Student: A tryptophan sits on a target strand, right where the binder pairs with its backbone. The target is a Tyr recombinase domain-containing protein from Pseudomonadaceae, and its partner is a 63-residue minibinder.

Target sequence: MMPDDLNRFLAEIRSRTTDAEYLVAWLVCRMGMTATAALKLNLDCVEIHENGHIVIKPARAWLSVPKSIERILLEVLSEIKPDWAETPPKERSLIKLFAKHIPAQPYFIDKAFQGKTRILRNSAIFSAMMRGNLDRVTLHHAMGVSMPHLVQLEKLLSADIHCRLDPEFIKKRNKHILGTADD

Starting binder: GYPIDETKDITNKEYFELREYYGDEFVFTFVEEDKKGDWVYRFLLEDLDTGKLIQYFATVPKN

Computed backbone of the complex, before any changes:
Amino acid sequence: MMPDDLNRFLAEIRSRTTDAEYLVAWLVCRMGMTATAALKLNLDCVEIHENGHIVIKPARAWLSVPKSIERILLEVLSEIKPDWAETPPKERSLIKLFAKHIPAQPYFIDKAFQGKTRILRNSAIFSAMMRGNLDRVTLHHAMGVSMPHLVQLEKLLSADIHCRLDPEFIKKRNKHILGTADD
Amino acid sequence: GYPIDETKDITNKEYFELREYYGDEFVFTFVEEDKKGDWVYRFLLEDLDTGKLIQYFATVPKN
């Protein structure tokens, strides 16, 4: 259910966003980053492998990305620094990935997300825990999510396994994950 | 998290075929260097027909 909602949301905003704006939205919705963390990324977070595949390092782990995101990322990289692939990582670490195209403040993301940024980000993190078979240290390194936040979400997942059909537990879990009063 | 139902080693060709087939659902692919120096792509996909969680490994040699 949540993955389908995220896909519909991302498809809906694609026509209303620039390539750089869409990448930030994708990093928040799929990688669970804060908009602030995404806007701080430097060009050394991107590498190209010899098979032509683009990989990113949003925190401490290297990740591959979908083909559609890879193409958009290449467009953004080419606009910032056309020779990025030949530029040493030490030099790329001084160049912001999004600074030329996006304001330093993340409020445009909240507008694009219709105020749902926290809910969408939590959904991405929970999905990664459920479907990624990843412990919280790995998720912290890969996605940059704080350890206290991961511990809280991990507790909800563990309780969900034990209370699988209890309607009151499900309601409480959804409130914690979605972070809203309108559950 | 959730229990993994199957683990599969796949070819580089199969990796790119799955990447194309799943499109934007193809999100959580971790890239590591193994002890031999090759890239290992690890990712988890839900089989839409069965609901099974399958963990894939694709080893891609460095040039």
């Amino acid at each position: 259910m949540m993955p389908d909602d995220l896909n519909r949301f991302l498809a809906e905003i694609r026509s209303r966003t620039t390539d750089a704006e869409y990448l930030v939205a994708w990093l928040v919705c799929r990688m669970g980053m804060t908009a602030t963390a995404a806007l701080k990324l430097n060009l050394d977070c991107v590498e190209i492998h010899e098979n032509g595949h683009i990989v990113i390092k949003p925190a401490r782990a290297w990740l591959s990305v979908p083909k559609s995101i890879e193409r958009i990322l290449l467009e953004v990289l080419s606009e910032i620094k056309p020779d990025w692939a030949e530029t040493p990582p030490k030099e790329r670490s001084l160049i912001k990935l999004f600074a030329k195209h996006i304001p330093a403040q993340p409020y445009f993301i909240d507008k694009a997300f219709q105020g749902k940024t926290r809910i969408l980000r939590n959904s991405a993190i929970f999905s990664a825990m459920m479907r990624g078979n990843l412990d919280r240290v790995t998720l912290h390194h890969a996605m940059g999510v704080s350890m206290p936040h991961l511990v809280q979400l991990e507790k909800l997942l563990s309780a969900d396994i034990h209370c699988r059909l209890d309607p009151e537990f499900i309601k409480k879990r959804n409130k914690h994950i979605l972070g809203t009063a309108d559950d | 998290g959730y229990p993994i139902d199957e683990t599969k080693d796949i070819t580089n060709k199969e990796y790119f075929e799955l990447r194309e087939y799943y499109g934007d659902e193809f999100v959580f692919t971790f890239v590591e260097e193994d002890k031999k120096g090759d890239w290992v792509y690890r990712f988890l996909l839900e089989d839409l027909d069965t609901g099974k969680l399958i963990q894939y490994f694709a080893t891609v040699p460095k040039n």

How should I read the trials?

Tutor: Every structure and outcome here is computed, not measured. Each trial is compared with the parent, the best design so far.

Student: What does Phe26 to Asn do? This binder loop residue only grazes the target's Val65 and Pro66.

Tutor: It ranks higher and becomes the parent. Asn26 lies near target Arg131, and the binder shifts, gaining a salt bridge from its Asp5 to target Arg164. A small polar residue may suit a spot where the ring has little to pack against.

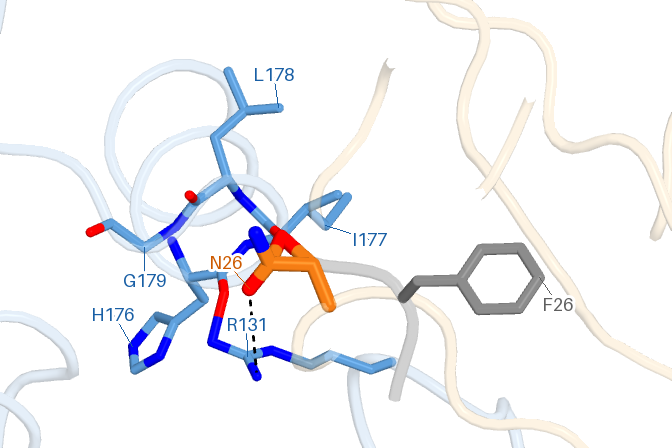
Phe26 to Asn near target Arg131, with the old binder overlaid on the new pose, the old side chain gray, the new one orange and target residues blue. Throughout, dashed lines are the polar contacts of just the one model drawn; the description keeps to bonds found in a majority of the models.

Student: And Tyr15 to Asn with Leu44 to His? The helix tyrosine skims target His53 and Ser64, and the strand leucine skims target Arg131.

Tutor: Predicted binding is weaker. His44 hydrogen-bonds to the backbone of target Gly132, but Asn15 has no lasting contact and the binder moves. Either replacement could be responsible.

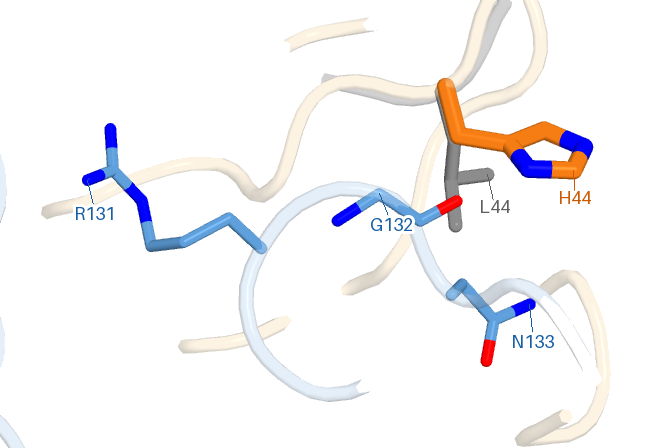
Leu44 to His beside target Arg131, Gly132 and Asn133.

Student: What about Tyr41 to Asn? From the binder's third strand, it hydrogen-bonds to target His49 and Asn51 and rests against His49 and His53.

Tutor: That ranks lower. Asn41 loses steady contact with the target, and the pose changes. It is probably too short to reach those partners.

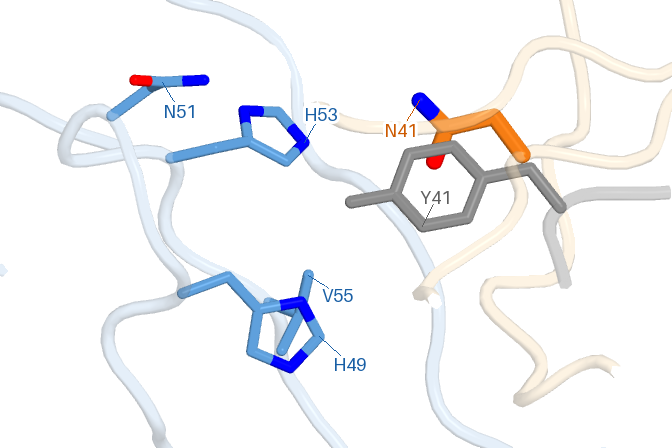
Tyr41 to Asn with target His49, Asn51 and His53.

Student: Take Tyr2 to Gln with Arg19 to Ser. Tyr2, in a loop, touches target Ile161 and bonds through its backbone to Asn133. Arg19, on the helix, hydrogen-bonds to target His53 and the Val65 backbone.

Tutor: The pair ranks far lower, and the binder cannot be placed reliably. Losing arginine's long polar reach is a plausible cause, but the replacements are not separated.

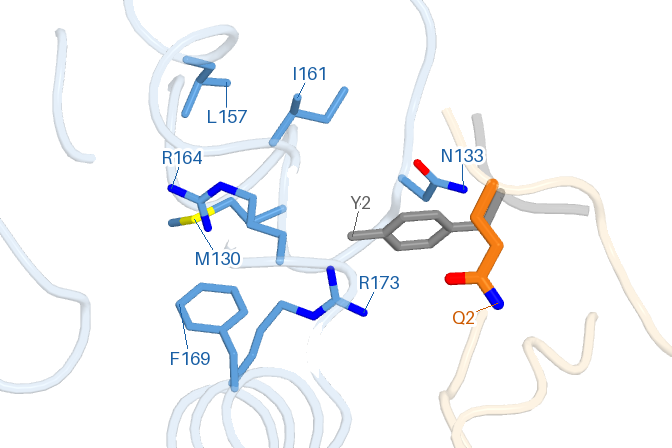
Tyr2 to Gln near target Asn133 and Ile161.

Student: How does Phe16 to Gln with Trp39 to Tyr fare? The helix phenylalanine lies against target Asn51 and His53. The strand tryptophan contacts target Trp62 and hydrogen-bonds to His49.

Tutor: They are predicted to destabilize the complex. Gln16 makes no steady contact, while Tyr39 keeps only the packing against target His49. Reduced aromatic coverage at either position may explain it.

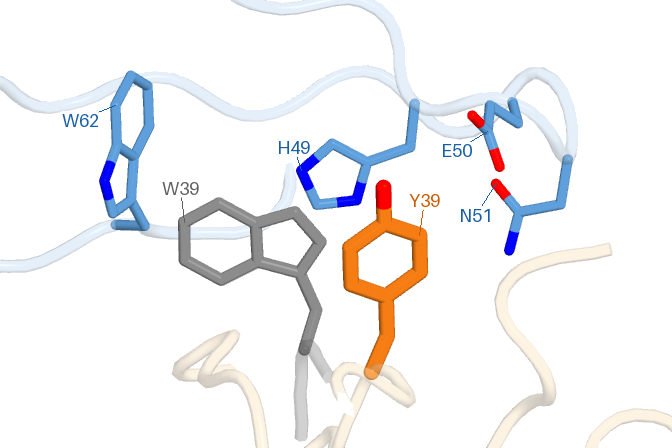
Trp39 to Tyr beside target His49 and Trp62.

Student: And Glu25 to Gly with Arg42 to Val? The loop glutamate brushes target Asn7, Arg30 and Pro66, and the strand arginine brushes target Leu134.

Tutor: Predicted binding is much weaker, with no dependable pose. Such light contacts don't explain so large a loss.

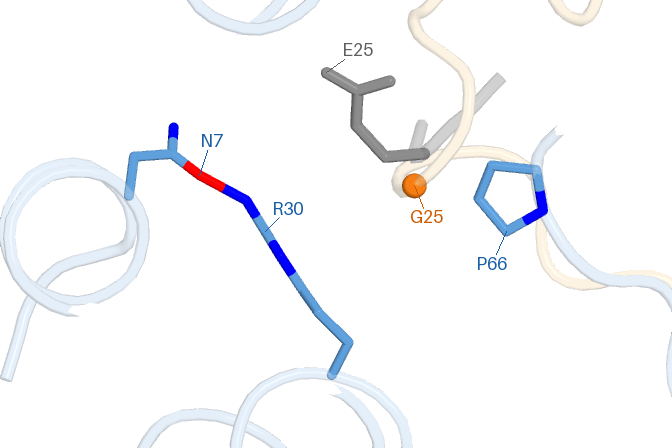
Glu25 to Gly near target Asn7, Arg30 and Pro66.

Student: Suppose Arg19 to Ser comes with Lys62 to Gln. Arg19 bonds to target His53 and Val65, while the loop lysine hardly reaches target Glu50.

Tutor: This ranks far lower, and the binder's placement is uncertain. Two large losses now share Ser19, which suggests that the arginine matters, though neither isolates it.

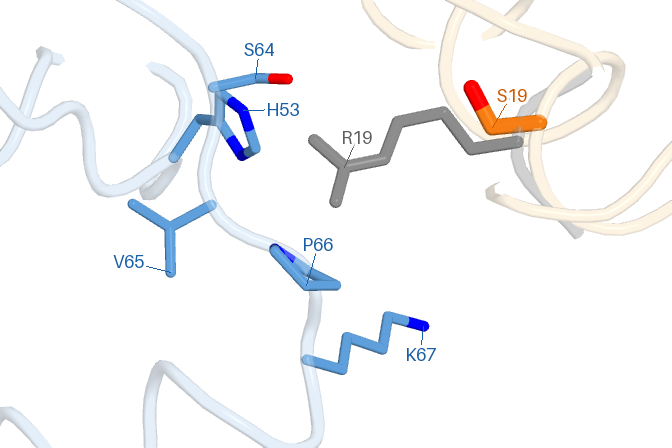
Arg19 to Ser, overlaid on the parent's pose, with target His53, Ser64 and Val65.

Student: What of Tyr41 to Gln, at the ring that meets target His49, Asn51 and His53?

Tutor: It ranks lower. Gln41 hydrogen-bonds to target His53 but gives up the tyrosine's other interactions. Both amides fall short, so the site seems to favor a ring that packs against histidines and carries a polar tip.

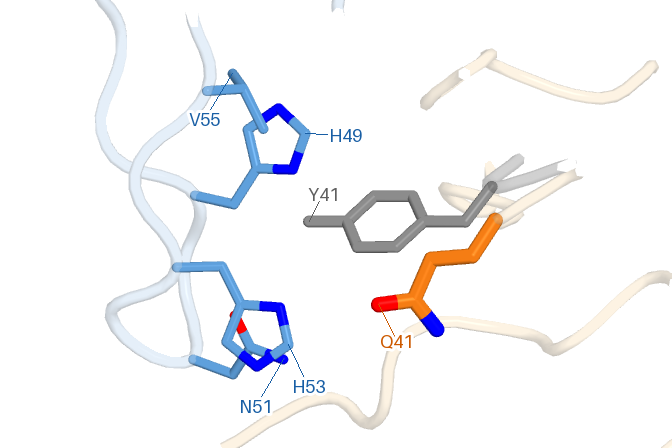
Tyr41 to Gln among target His49, Asn51 and His53.

Student: Next is Glu25 to Val with Leu48 to His, both in loops. Glu25 lightly touches target Asn7, Arg30 and Pro66, and Leu48 has no regular target partner.

Tutor: Predicted binding is weaker. No reliable pose emerges, so the contacts offer no explanation.

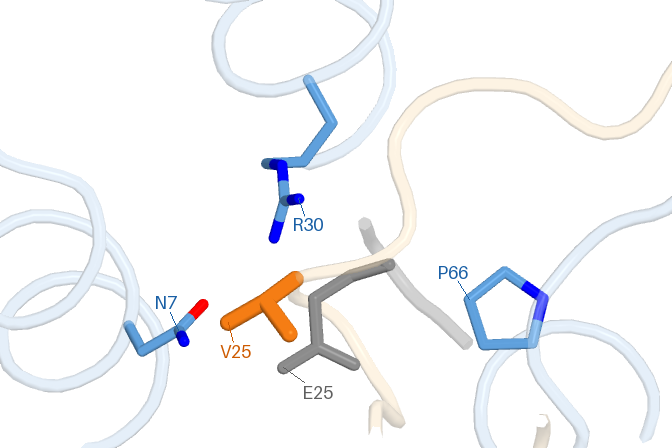
Glu25 to Val near target Asn7, Arg30 and Pro66.

Student: What about Phe30 to Ile with Leu44 to Val? Phe30, on the binder's second strand, contacts target Ala61, and Leu44 grazes target Arg131.

Tutor: Predicted binding is much stronger, and both enter the parent. The binder repositions, with Ile30 against target Leu134 and Val44 against Asn133. These smaller, beta-branched residues favor strands and may fit this target loop better, but the credit belongs to the pair.

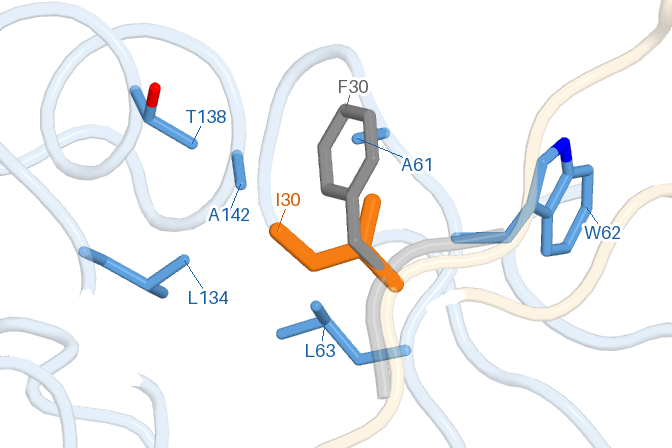
Phe30 to Ile with target Ala61, Leu63 and Leu134.

Student: And Thr29 to Gln with Glu46 to Gln? Thr29 pairs backbone to backbone with target Ser64, while Glu46, on the third strand, has no steady contact.

Tutor: The design ranks far lower. Gln46 gains a hydrogen bond to target Arg173, but the pose shifts and Gln29 loses the backbone pairing. Threonine's preference for strands may help hold that alignment.

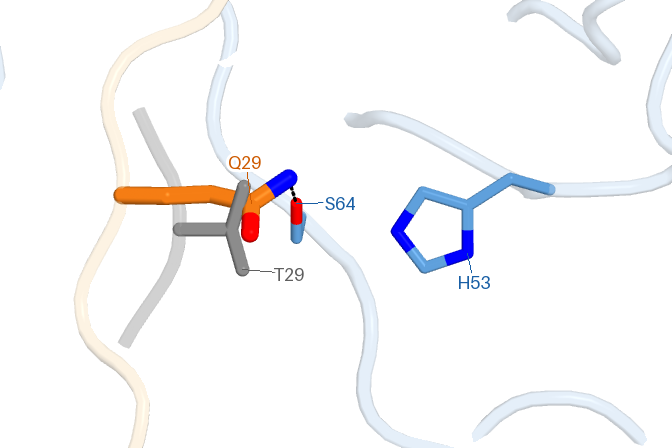
Thr29 to Gln beside target His53 and Ser64.

Student: How about Tyr2 to Ser with Thr29 to Leu? Tyr2 contacts target Asn133 and Ile161, and Thr29 pairs with target Ser64.

Tutor: Together they are predicted to destabilize the complex. Ser2 keeps its backbone bond but no longer packs against target Ile161. Leu29, like glutamine, touches target Ser64 without pairing, which again points toward threonine.

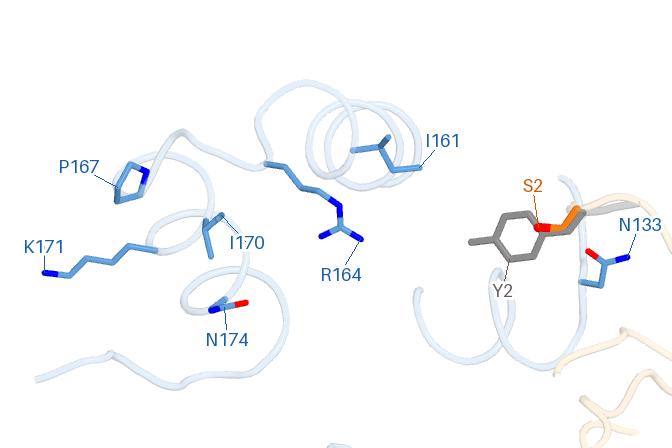
Tyr2 to Ser near target Asn133 and Ile161.

Student: Consider Phe28 to Trp with Ala58 to Leu. The loop phenylalanine nestles among target Leu63, Ala128, Gly132, Leu134 and Met143. The alanine, on the fourth strand, has no lasting contact.

Tutor: This ranks higher and becomes the parent. Trp28 gives up target Leu63 but adds Ser127 and Arg131, while Leu58 just brushes target Asn51. The larger ring probably fills this mostly nonpolar patch better, although Leu58 may contribute.

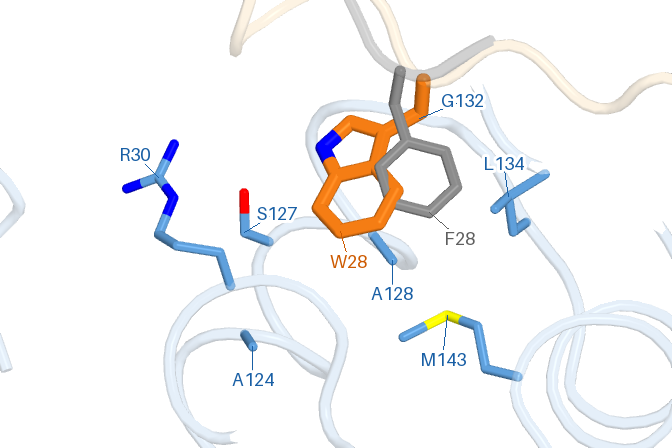
Phe28 to Trp among target Ser127, Ala128, Leu134 and Met143.

Student: What follows from Leu53 to Arg with Leu58 to Lys? These strand residues skim target Asn133 and Asn51, respectively.

Tutor: Predicted binding is weaker. Arg53 hydrogen-bonds to target Asn133 and the Met130 backbone, and Lys58 to target His53, but binder Asn12 loses its hold on target Asn51. The new bonds may not repay the cost of drawing charges out of water.

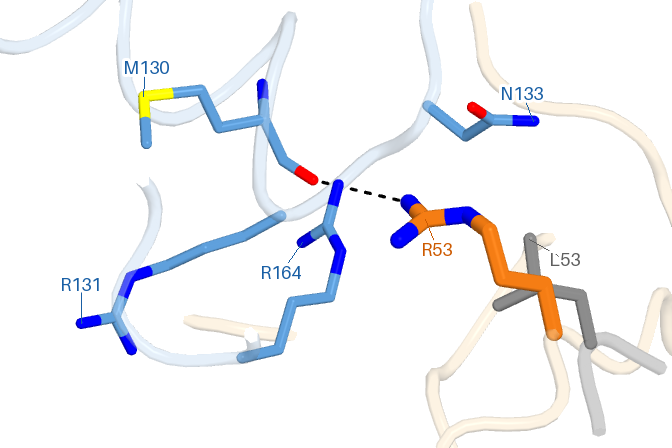
Leu53 to Arg near target Met130 and Asn133.

Student: And Val44 to Asn alone, where valine rests on target Asn133?

Tutor: The ranking is about the same, so the parent keeps valine. Asn44 retains that contact and adds a hydrogen bond to the backbone of target Gly132, perhaps merely replacing one with water.

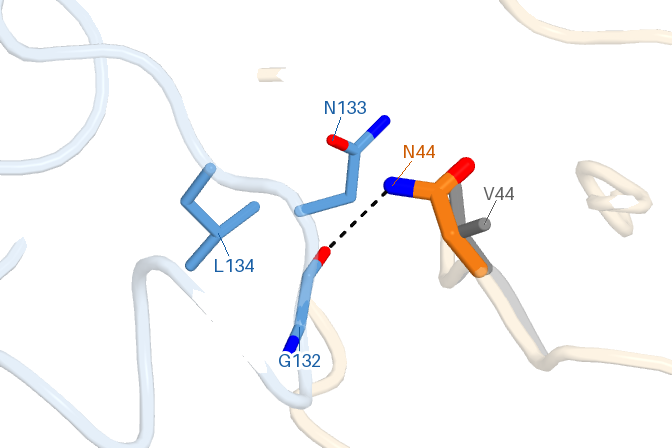
Val44 to Asn beside target Gly132, Asn133 and Leu134.

Student: What about Arg19 to Ala with Val44 to Met? Arg19 now lies against target His53 and bonds to Ser64, and Val44 contacts target Asn133.

Tutor: They are predicted to destabilize the complex greatly. Met44 still meets target Asn133, but Ala19 has no steady partner and the binder shifts. Arginine's loss is again the likelier cause, though methionine's bulk could matter.

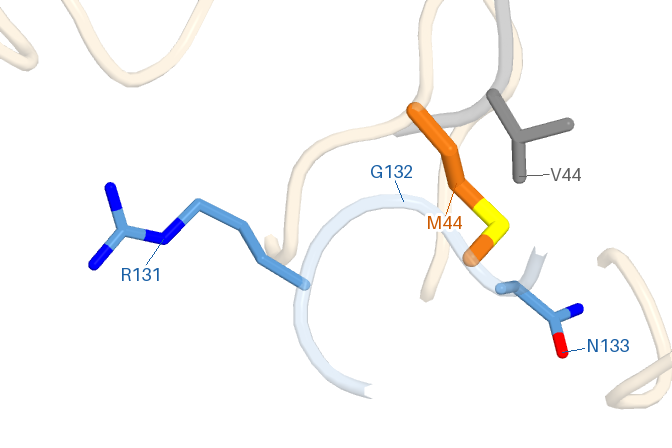
Val44 to Met with target Arg131, Gly132 and Asn133.

Student: Then Tyr2 to Arg with Phe16 to Glu? Tyr2 bonds through its backbone to target Asn133, and Phe16 covers target Asn51 and His53.

Tutor: Predicted binding is essentially unchanged, and the parent stays. Arg2 keeps the backbone bond, while Glu16 only grazes target His53. New bonds from binder Arg19 to target His53 and Val65 may offset the lost packing.

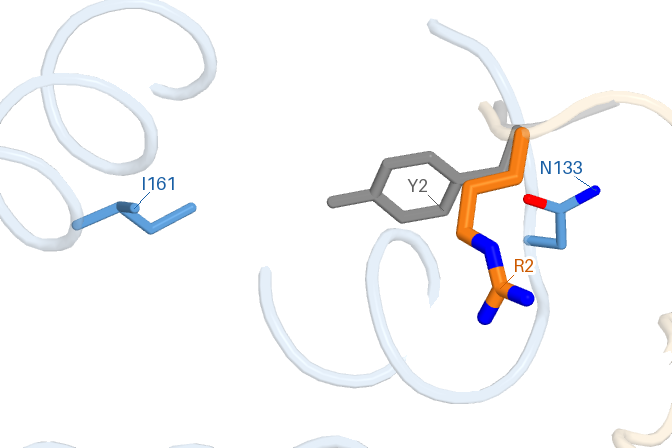
Tyr2 to Arg near target Asn133 and Ile161.

Student: And Tyr2 to Gln with Asp24 to Leu? Tyr2 has that same bond, and Asp24, in a loop, touches target Pro66 and hydrogen-bonds to the Lys67 backbone.

Tutor: That ranks far lower. Gln2 keeps its backbone bond. Leu24 lies along target Pro66, Lys67 and Ser68 without the hydrogen bond, and binder Trp28 loses contact with target Arg131. Position 24 may need a polar acceptor, but Gln2 appears in two large losses and cannot be cleared.

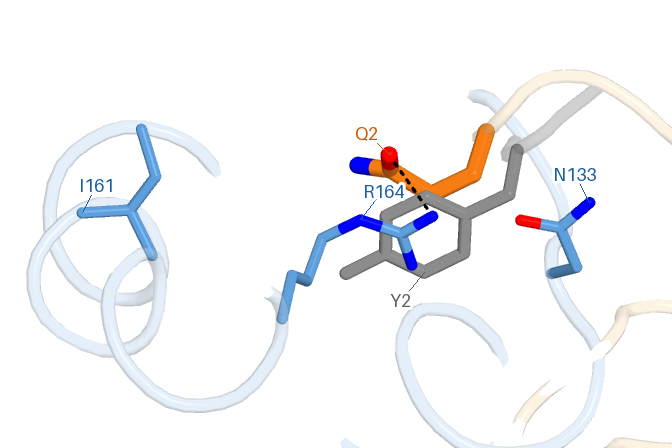
Tyr2 to Gln with target Asn133, Ile161 and Arg164.

Student: Which design is best overall?

Tutor: The one carrying Phe26 to Asn, Phe28 to Trp, Phe30 to Ile, Leu44 to Val and Ala58 to Leu. It ranks far higher than the start, and its interface is predicted with confidence.

Final binder: GYPIDETKDITNKEYFELREYYGDENVWTIVEEDKKGDWVYRFVLEDLDTGKLIQYFLTVPKN

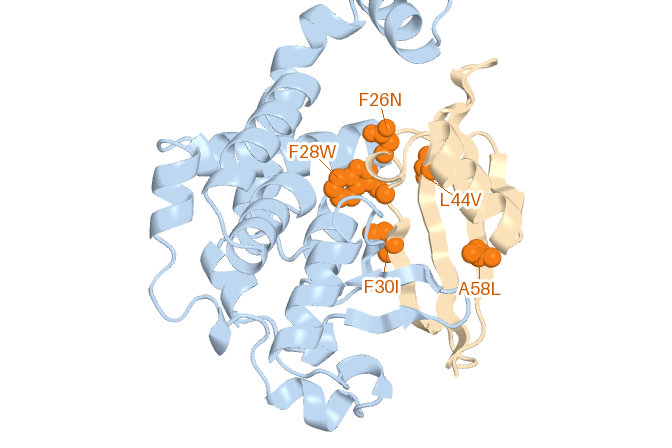
The whole final complex, with the target pale blue, the binder pale orange and side chains that differ from the start as orange spheres.

Student: So what does this target want from a binder?

Tutor: The predictions favor strand pairing, with binder Thr29 and Val31 bonded to the backbone of target Ser64 and Trp62. On one side, they favor a large aromatic at binder position 28 and a branched hydrophobic residue at 30, both against the patch around target Leu134, though each arrives with a second replacement. On the other, binder Trp39 and Tyr41 supply rings for target His49, and the long, polar Arg19 reaches target His53 and Ser64.

In the binder's loop, the favored residues at 24 to 26 are polar, with Glu25 forming a salt bridge to target Arg30. Binder position 44 accepts a compact valine or asparagine. The predictions most directly disfavor trading Tyr41 for an amide, and paired trials warn against shortening Arg19 or replacing Thr29, Asp24 or Glu25. Extra hydrogen bonds elsewhere do not reliably make up for losing these contacts.